# Side-chain chemistry at a nanobody interface with a DUF4625 protein

A surface built from β-strands and loops poses a mixed chemical problem. Its hydrophobic side chains invite burial, yet they lie among charges, amides and backbone groups that give up water when covered. The site considered here, on a DUF4625 domain-containing protein from Flavobacteriaceae, is of this kind, and the binder is a 124-residue nanobody.

Target sequence: MKKIASLSFALIGLLIISSCSDDDNMVADTTKPTIQIITPTDDQEIEPGSVLNFKADLKDNIGLASYKIEVHSAEDGHQHKAKQSEAEEFHYDFSAEVPSKSPEFTVEKPINVPEDVKEGHYHVGITVLDVNGNQNQQFIEVFIGDEHEH

Starting nanobody: QVQLQESGGGLVQAGGSLRLSCAASGRTFSLYDMGWFRQAPGKEREFVAAVIWIGGLTYYADSVKGRFTISRDNAKNTVFLQMNSLKPEDTAVYYCAGQEGADNLTLASTYDYWGKGTQVTVSS

Co-folded model of the target and the binder:
Amino acid sequence: MKKIASLSFALIGLLIISSCSDDDNMVADTTKPTIQIITPTDDQEIEPGSVLNFKADLKDNIGLASYKIEVHSAEDGHQHKAKQSEAEEFHYDFSAEVPSKSPEFTVEKPINVPEDVKEGHYHVGITVLDVNGNQNQQFIEVFIGDEHEH
Amino acid sequence: QVQLQESGGGLVQAGGSLRLSCAASGRTFSLYDMGWFRQAPGKEREFVAAVIWIGGLTYYADSVKGRFTISRDNAKNTVFLQMNSLKPEDTAVYYCAGQEGADNLTLASTYDYWGKGTQVTVSS
Repeated sequence: MKKIASLSFALIGLLIISSCSDDDNMVADTTKPTIQIITPTDDQEIEPGSVLNFKADLKDNIGLASYKIEVHSAEDGHQHKAKQSEAEEFHYDFSAEVPSKSPEFTVEKPINVPEDVKEGHYHVGITVLDVNGNQNQQFIEVFIGDEHEH
Repeated sequence: QVQLQESGGGLVQAGGSLRLSCAASGRTFSLYDMGWFRQAPGKEREFVAAVIWIGGLTYYADSVKGRFTISRDNAKNTVFLQMNSLKPEDTAVYYCAGQEGADNLTLASTYDYWGKGTQVTVSS
């Protein structure tokens, strides 16, 4: 009868072994990707009709999946004068997958700024996803306009 | 508050298609990441697909990649899940969910708003 204790050893051992399979990495990776916008710089002045050369370094501990570059007006945040009523407001977006899901990738994208752009402050930035569904974003503010000293 | 209501579930044969809709109430719908989760009987709720509020990037569970497409229409406050090439393993209650600014798209615990769910049954 006291040999029932040996069965307890077997059960405990089985539970330990079955629970230890691949436990060292069972926690979901929640480390978000990192972003460093290189150009434009914050508060940069950009002339209408020029090319805005967007450049950013992306890094992740496992791998990068995709990104989206955006430019949009920063005026009030909700100048929803509907783009129809503010036909000159500039908006740009571009998205792509990261080749080979590399853990490091440099984004370079020339963006044409219209000559008839509505002058003012704009947010320029990037949203990034890694291969584990973590996201990050970074936006900076630039000024699009011809003359800031008159 | 945000309220979510799914529709479009039903019975379909394997290989068939369904389109789920999720109607959201509230003028801040465009400020949420929106996702679809599913739960089969006796299983944990699992991530299916999500679309980010900033940028509109999409992310899919490996089991549905290439077969399912998530999209959103901010003017209509609606999220869609187009499900093609359905398999019996896709049988589940599908839930629409929304989150505010969480870093990870796949963790149900970070979603604050949930619909009541819609049943999808795929017969073999």

Residues are numbered sequentially along each chain, without an antibody numbering scheme. All structures and binding outcomes are computed, and none has been measured.

At the outset, the nanobody's CDR2 lies across the target's strands, including K68, E70, T127 and L129. CDR3 follows the target segment from N132 to Q135 and reaches K32, while CDR1 also meets Q135. Each candidate is compared with the parent sequence, the best design up to that point.

## 1. Y59N, N104Q and L105M

For the candidate carrying Y59N, N104Q and L105M, the interface is predicted to bind far worse. In the parent, Y59 of CDR2 rests on the target's V131–G133 loop and hydrogen-bonds to its backbone. In CDR3, N104 bonds to target N132 and N134, while L105 covers L129 and pairs backbones with G133. The candidate has no reliable placement, and the loss cannot be assigned to any one change.

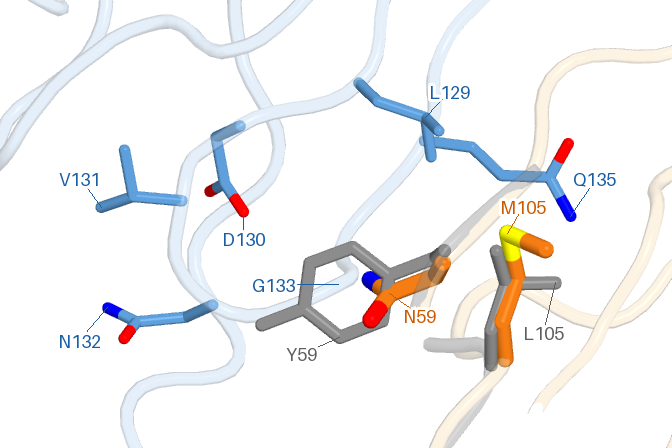
Y59N and L105M overlaid on the parent pose near target L129 and V131–G133, with old side chains gray, new ones orange and target residues blue. The close-ups each come from a single predicted structure, whose polar contacts are dashed; some don't hold up in repeat predictions, and the text doesn't count them.

## 2. D33T

If D33T is applied to the binder, predicted binding falls sharply. D33 in CDR1 hydrogen-bonds to target Q135, whereas the threonine candidate yields no dependable complex. Threonine is polar too, but it is neutral and branched close to the backbone, so the carboxylate's reach or charge may be what matters.

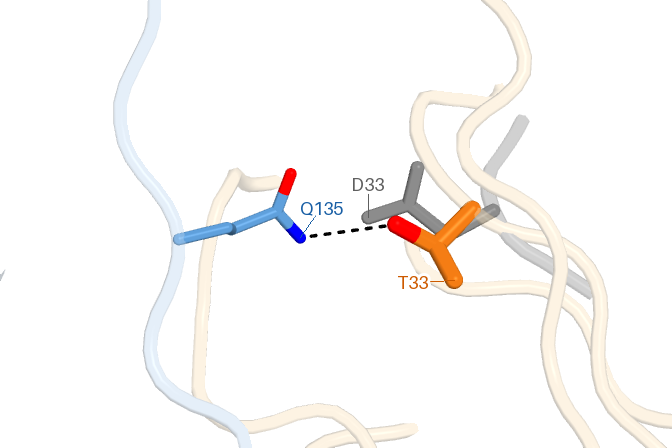
D33T beside target Q135.

## 3. N104L

Relative to the parent sequence, N104L greatly weakens the modelled association. The CDR3 asparagine bonds to the backbone of target N132 and to N134. Leucine has a similar shape but no polar group, and the complex becomes uncertain. A plausible reading is that this polar turn accommodates a hydrocarbon side chain poorly.

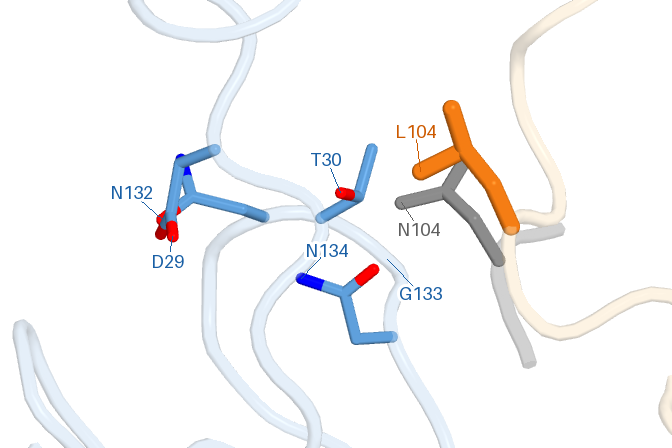
N104L near target N132, G133 and N134.

## 4. L57K

In this model, L57K appears to leave the binder much worse at binding. L57 of CDR2 nestles against target S66, Y67, K68, T127 and L129; with lysine, no trustworthy pose emerges. The change probably sacrifices a hydrophobic fit while forcing a positive charge next to the target's K68.

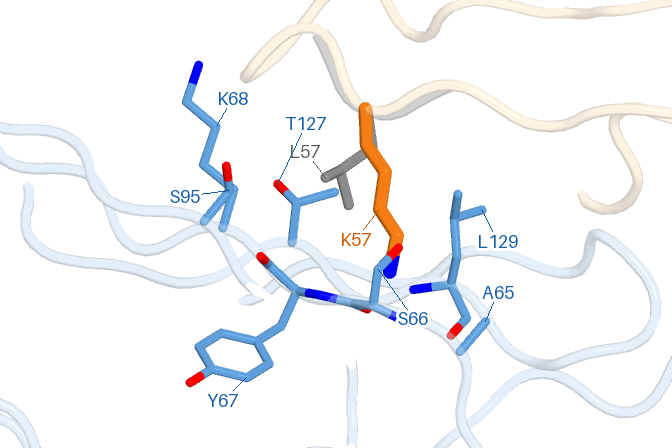
L57K overlaid on the parent pose among target S66, Y67, K68, T127 and L129.

## 5. I54S

The change I54S improves predicted affinity. In CDR2, isoleucine leans on target Q137 and F139, whereas serine hydrogen-bonds to K68 and E70, engaging K68 through its backbone as well. A small hydroxyl, able both to donate and to accept, seems well matched to these opposite charges. Although the binder's I52 loses contact with target L129 and Q135, this candidate becomes the parent.

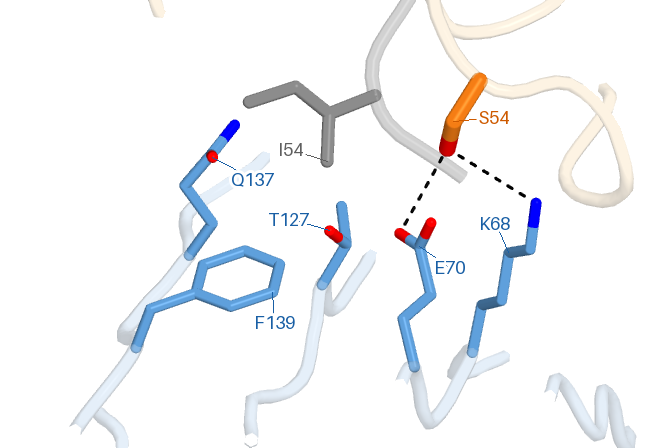
I54S with target K68, E70, Q137 and F139.

## 6. Q99M

For the Q99M candidate, the computed interface binds far worse. Q99 in CDR3 only grazes target Q135, and methionine makes no lasting contact. The pose moves, however, and the binder's D103 loses its packing against target K32 and its backbone pairing with Q135. Glutamine may help hold the loop in shape, since its own slight contact hardly explains the loss.

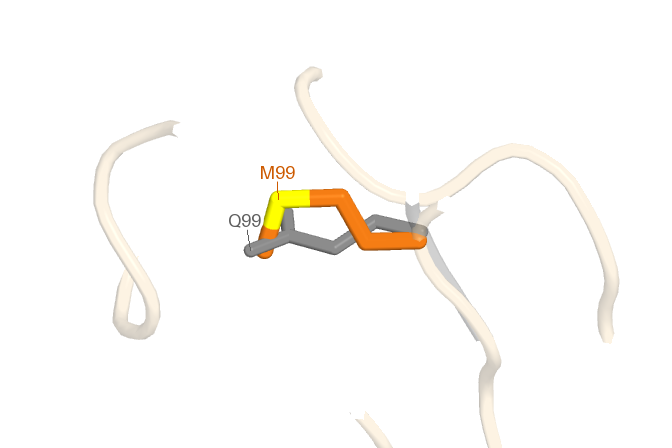
Q99M with the parent overlaid on the new pose, and no target residue near enough to draw.

## 7. D33L, S54N and L57I

If D33L, S54N and L57I are applied together, binding is expected to drop steeply. They alter the binder's bond to target Q135, its bonds to K68 and E70, and its fit against S66–K68 and T127, respectively. No convincing complex remains. The earlier D33T result makes loss of the aspartate a suspect, but these changes are not separated.

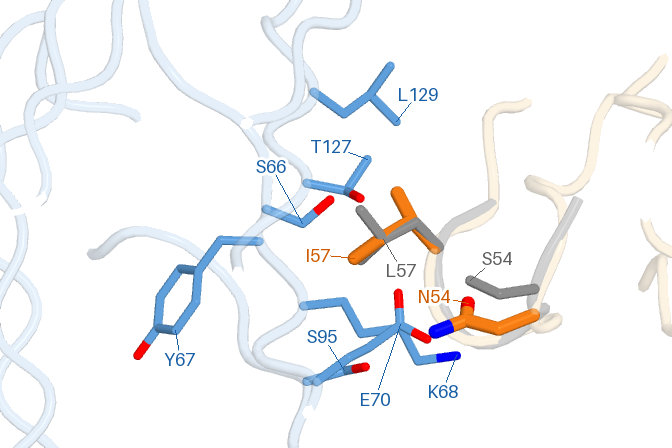
L57I and S54N overlaid on the parent pose near target S66–K68, E70 and T127.

## 8. W53Q

Relative to the parent sequence, W53Q strengthens the predicted association. The CDR2 tryptophan merely brushes target E70 and Q137, and glutamine has no persistent partner, so the contacts do not explain the gain. A polar side chain may simply suit this margin better than a poorly buried aromatic ring. W53Q is carried forward alongside I54S.

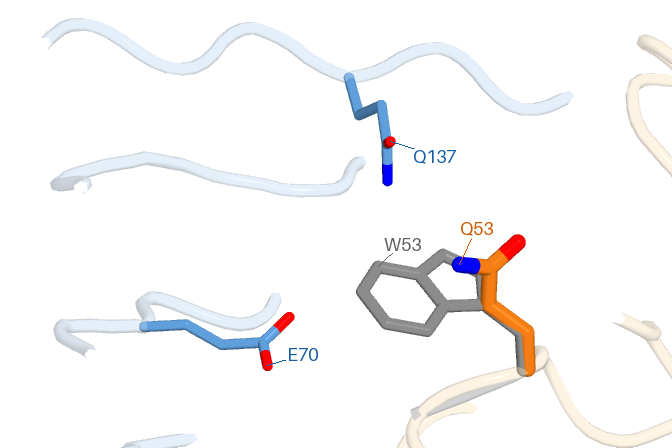
W53Q near target E70 and Q137.

## 9. A102I

In this model, A102I appears to leave the binder about as good at binding as before. Alanine in CDR3 offers a backbone hydrogen bond to target Q135; isoleucine instead lies along Q135, N136 and Q137 and bonds to K32 through its backbone. The binder's N104 gains contact with target G133. Meanwhile its D103 loses the packing and salt bridge with K32, and trades backbone pairing with Q135 for a different backbone bond to that residue. Gains and losses may cancel, and the parent is kept.

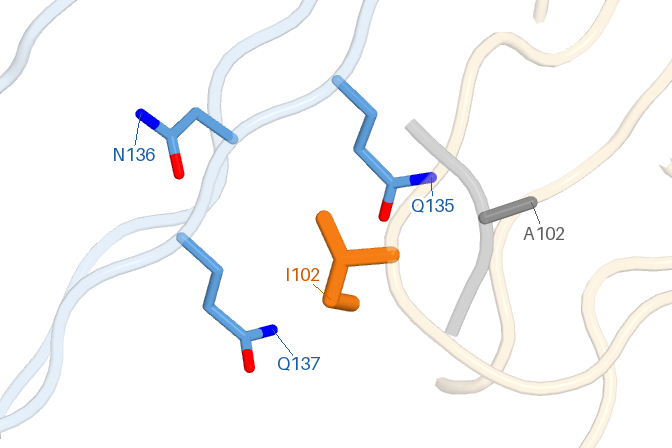
A102I beside target Q135, N136 and Q137.

## 10. D33G, G55L and D103S

The combination of D33G, G55L and D103S severely weakens predicted affinity. It removes the CDR1 side chain that meets target Q135, adds bulk where the CDR2 backbone bonds to K68, and deletes the CDR3 charge paired with K32. With no credible pose to inspect, their individual effects remain unresolved.

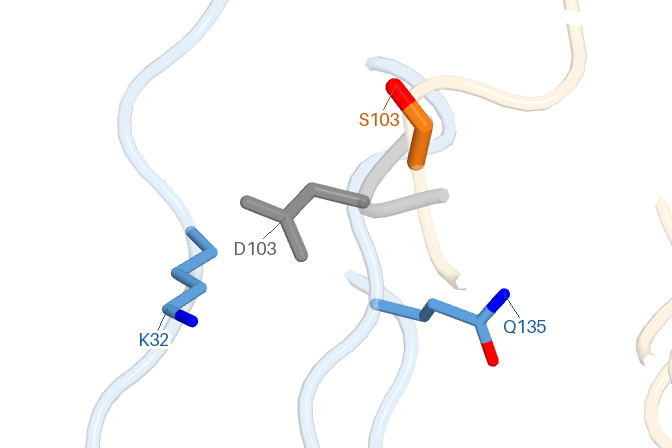
D103S overlaid on the parent pose near target K32 and Q135.

## 11. S54Q, L57F and L105Q

For the candidate with S54Q, L57F and L105Q, the modelled interface binds far worse. The parent's S54 bonds to target K68 and E70, and both leucines touch L129. The candidate cannot be placed with confidence. Larger side chains may crowd CDR2, or glutamine may cover the target's L129 poorly, but neither possibility is isolated.

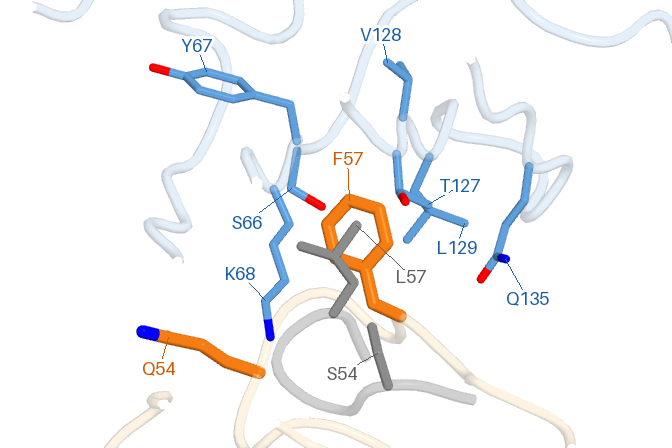
L57F and S54Q near target S66–K68, T127 and L129.

## 12. A108R

If A108R is applied to the binder, predicted binding stays roughly flat. Neither alanine nor arginine at this CDR3 position keeps contact with the target, which presumably explains why so large a change is tolerated. The parent is retained.

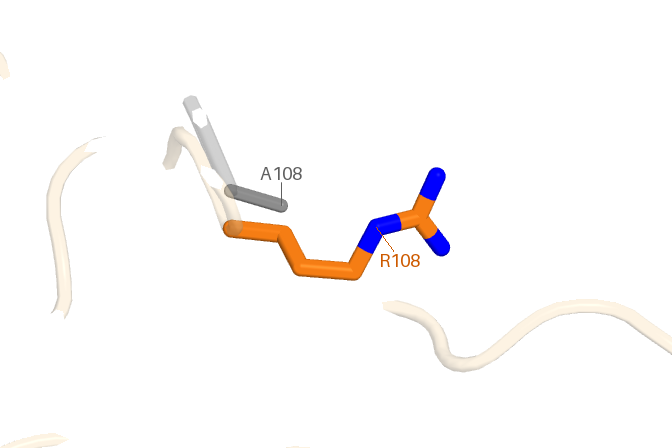
A108R, with no target residue near enough to draw.

## 13. Q53R

Relative to the parent sequence, Q53R does not appreciably alter the computed association. Arginine reaches from CDR2 to hydrogen-bond with target Q137, where glutamine has no regular contact. Such a peripheral bond may do little more than replace bonds to water, and the change is not adopted here.

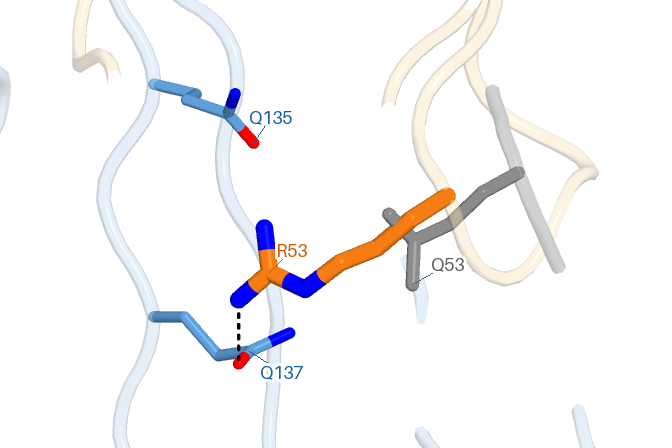
Q53R near target Q135 and Q137.

## 14. S54D

In this model, S54D appears to leave the binder worse at binding. Serine's hydrogen bonds to target K68 and E70 give way to a glancing contact with K68, and the binder's I52 comes off T127. Aspartate might complement the lysine, but it cannot donate a hydrogen bond to the nearby glutamate and is likely repelled by it. Serine stays.

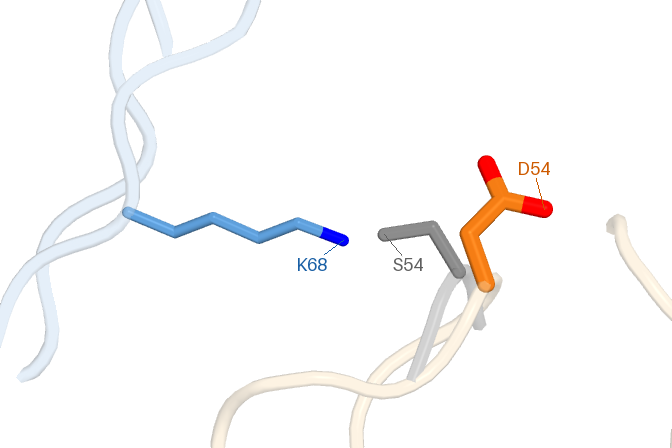
S54D near target K68, with the parent overlaid on the new pose.

## 15. D103S

The change D103S leaves predicted affinity essentially as it is. Serine gives up the salt bridge to target K32 but still rests against that lysine and preserves the CDR3 backbone pairing with Q135. The charge therefore seems dispensable, and D103S alone is unlikely to explain the loss in candidate 10. The parent is unchanged.

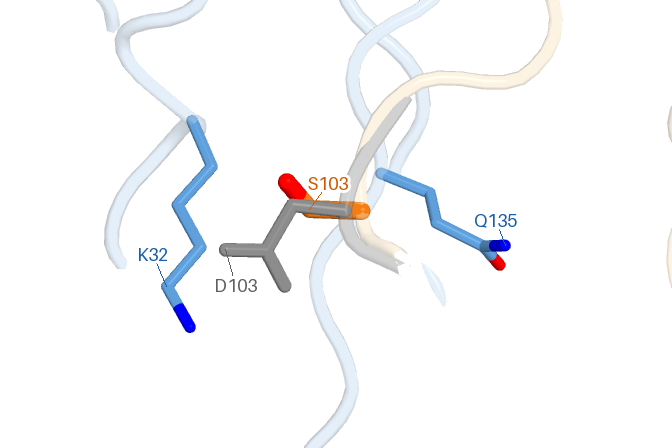
D103S near target K32 and Q135, with the parent overlaid on the new pose.

## 16. Q53R, A102I and A108R

For the candidate combining Q53R, A102I and A108R, the interface is predicted to bind better. I102 again lies along target Q135–Q137 and bonds to K32 through its backbone. As before, the binder's N104 gains contact with target G133, while its D103 leaves K32 and rearranges its backbone bonding to Q135. Neither arginine holds a contact. Each change is roughly neutral alone, so small effects may add up, though the contacts do not show how. All three enter the parent sequence.

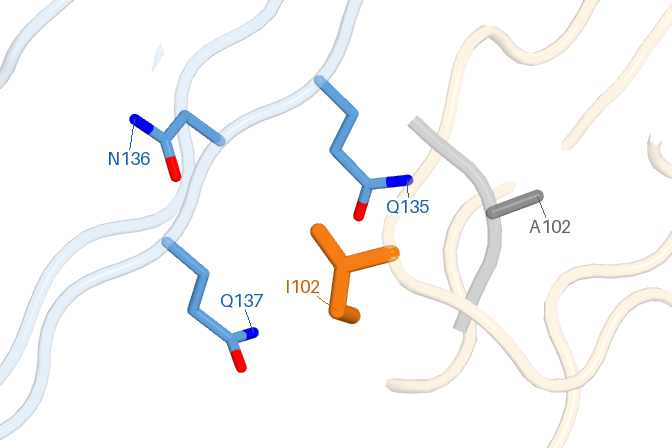
A102I beside target Q135, N136 and Q137.

## 17. N104S

If N104S is applied to the binder, binding is expected to stay about level. Asparagine's hydrogen bonds to target N132 and N134 disappear, and serine only skims G133, N134 and Q135. Those bonds thus seem inessential in this parent. The loss with leucine in an earlier parent may instead reflect hydrophobic bulk in a polar setting. N104 is retained.

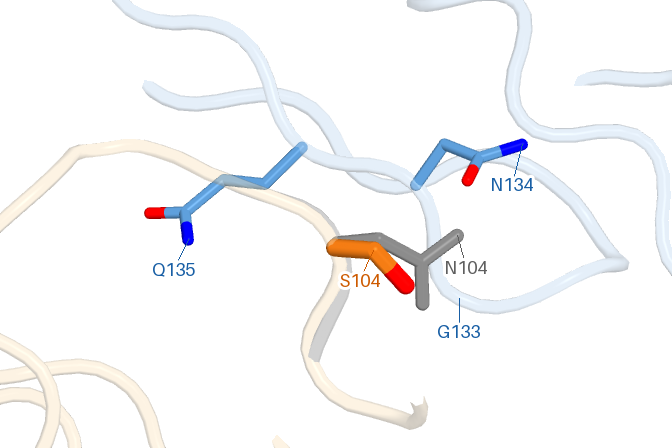
N104S near target G133, N134 and Q135, with the parent overlaid on the new pose.

## What the target asks of a binder

The best design is candidate 16, which differs from the start by W53R, I54S, A102I and A108R. It is predicted to bind far better than the starting nanobody, with a confidently modelled interface.

Final nanobody: QVQLQESGGGLVQAGGSLRLSCAASGRTFSLYDMGWFRQAPGKEREFVAAVIRSGGLTYYADSVKGRFTISRDNAKNTVFLQMNSLKPEDTAVYYCAGQEGIDNLTLRSTYDYWGKGTQVTVSS

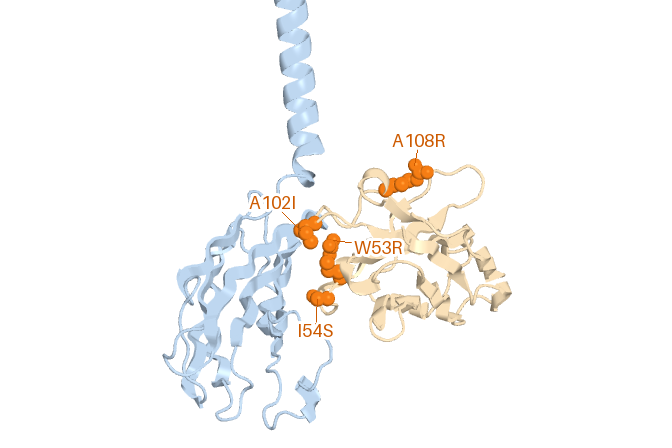
The final complex, with the target pale blue, the binder pale orange and side chains that differ from the start as orange spheres.

The predictions favor a hydrophobic center bordered by well-placed polar groups. On the binder, they favor leucine at 57 against target S66–K68, T127 and L129, a small neutral hydroxyl at 54 for target K68 and E70, and aspartate at 33 for target Q135. Glutamine at binder position 99 is worth keeping despite its slight contact. The binder's G55, Y59 and L105 bond to target K68, V131 and G133, respectively, through backbone groups on one or both sides, although none is tested alone.

Elsewhere the binder has more freedom. Position 104 accepts asparagine or serine, 103 does not need its charge, 108 tolerates arginine, and 53 fares better with a polar residue than with tryptophan. Isoleucine at 102 covers target Q135–Q137, with a predicted benefit only alongside the arginines at 53 and 108. The modelled outcomes argue against lysine at binder position 57, aspartate at 54, threonine at 33, and hydrophobic replacements for the amides at 99 and 104.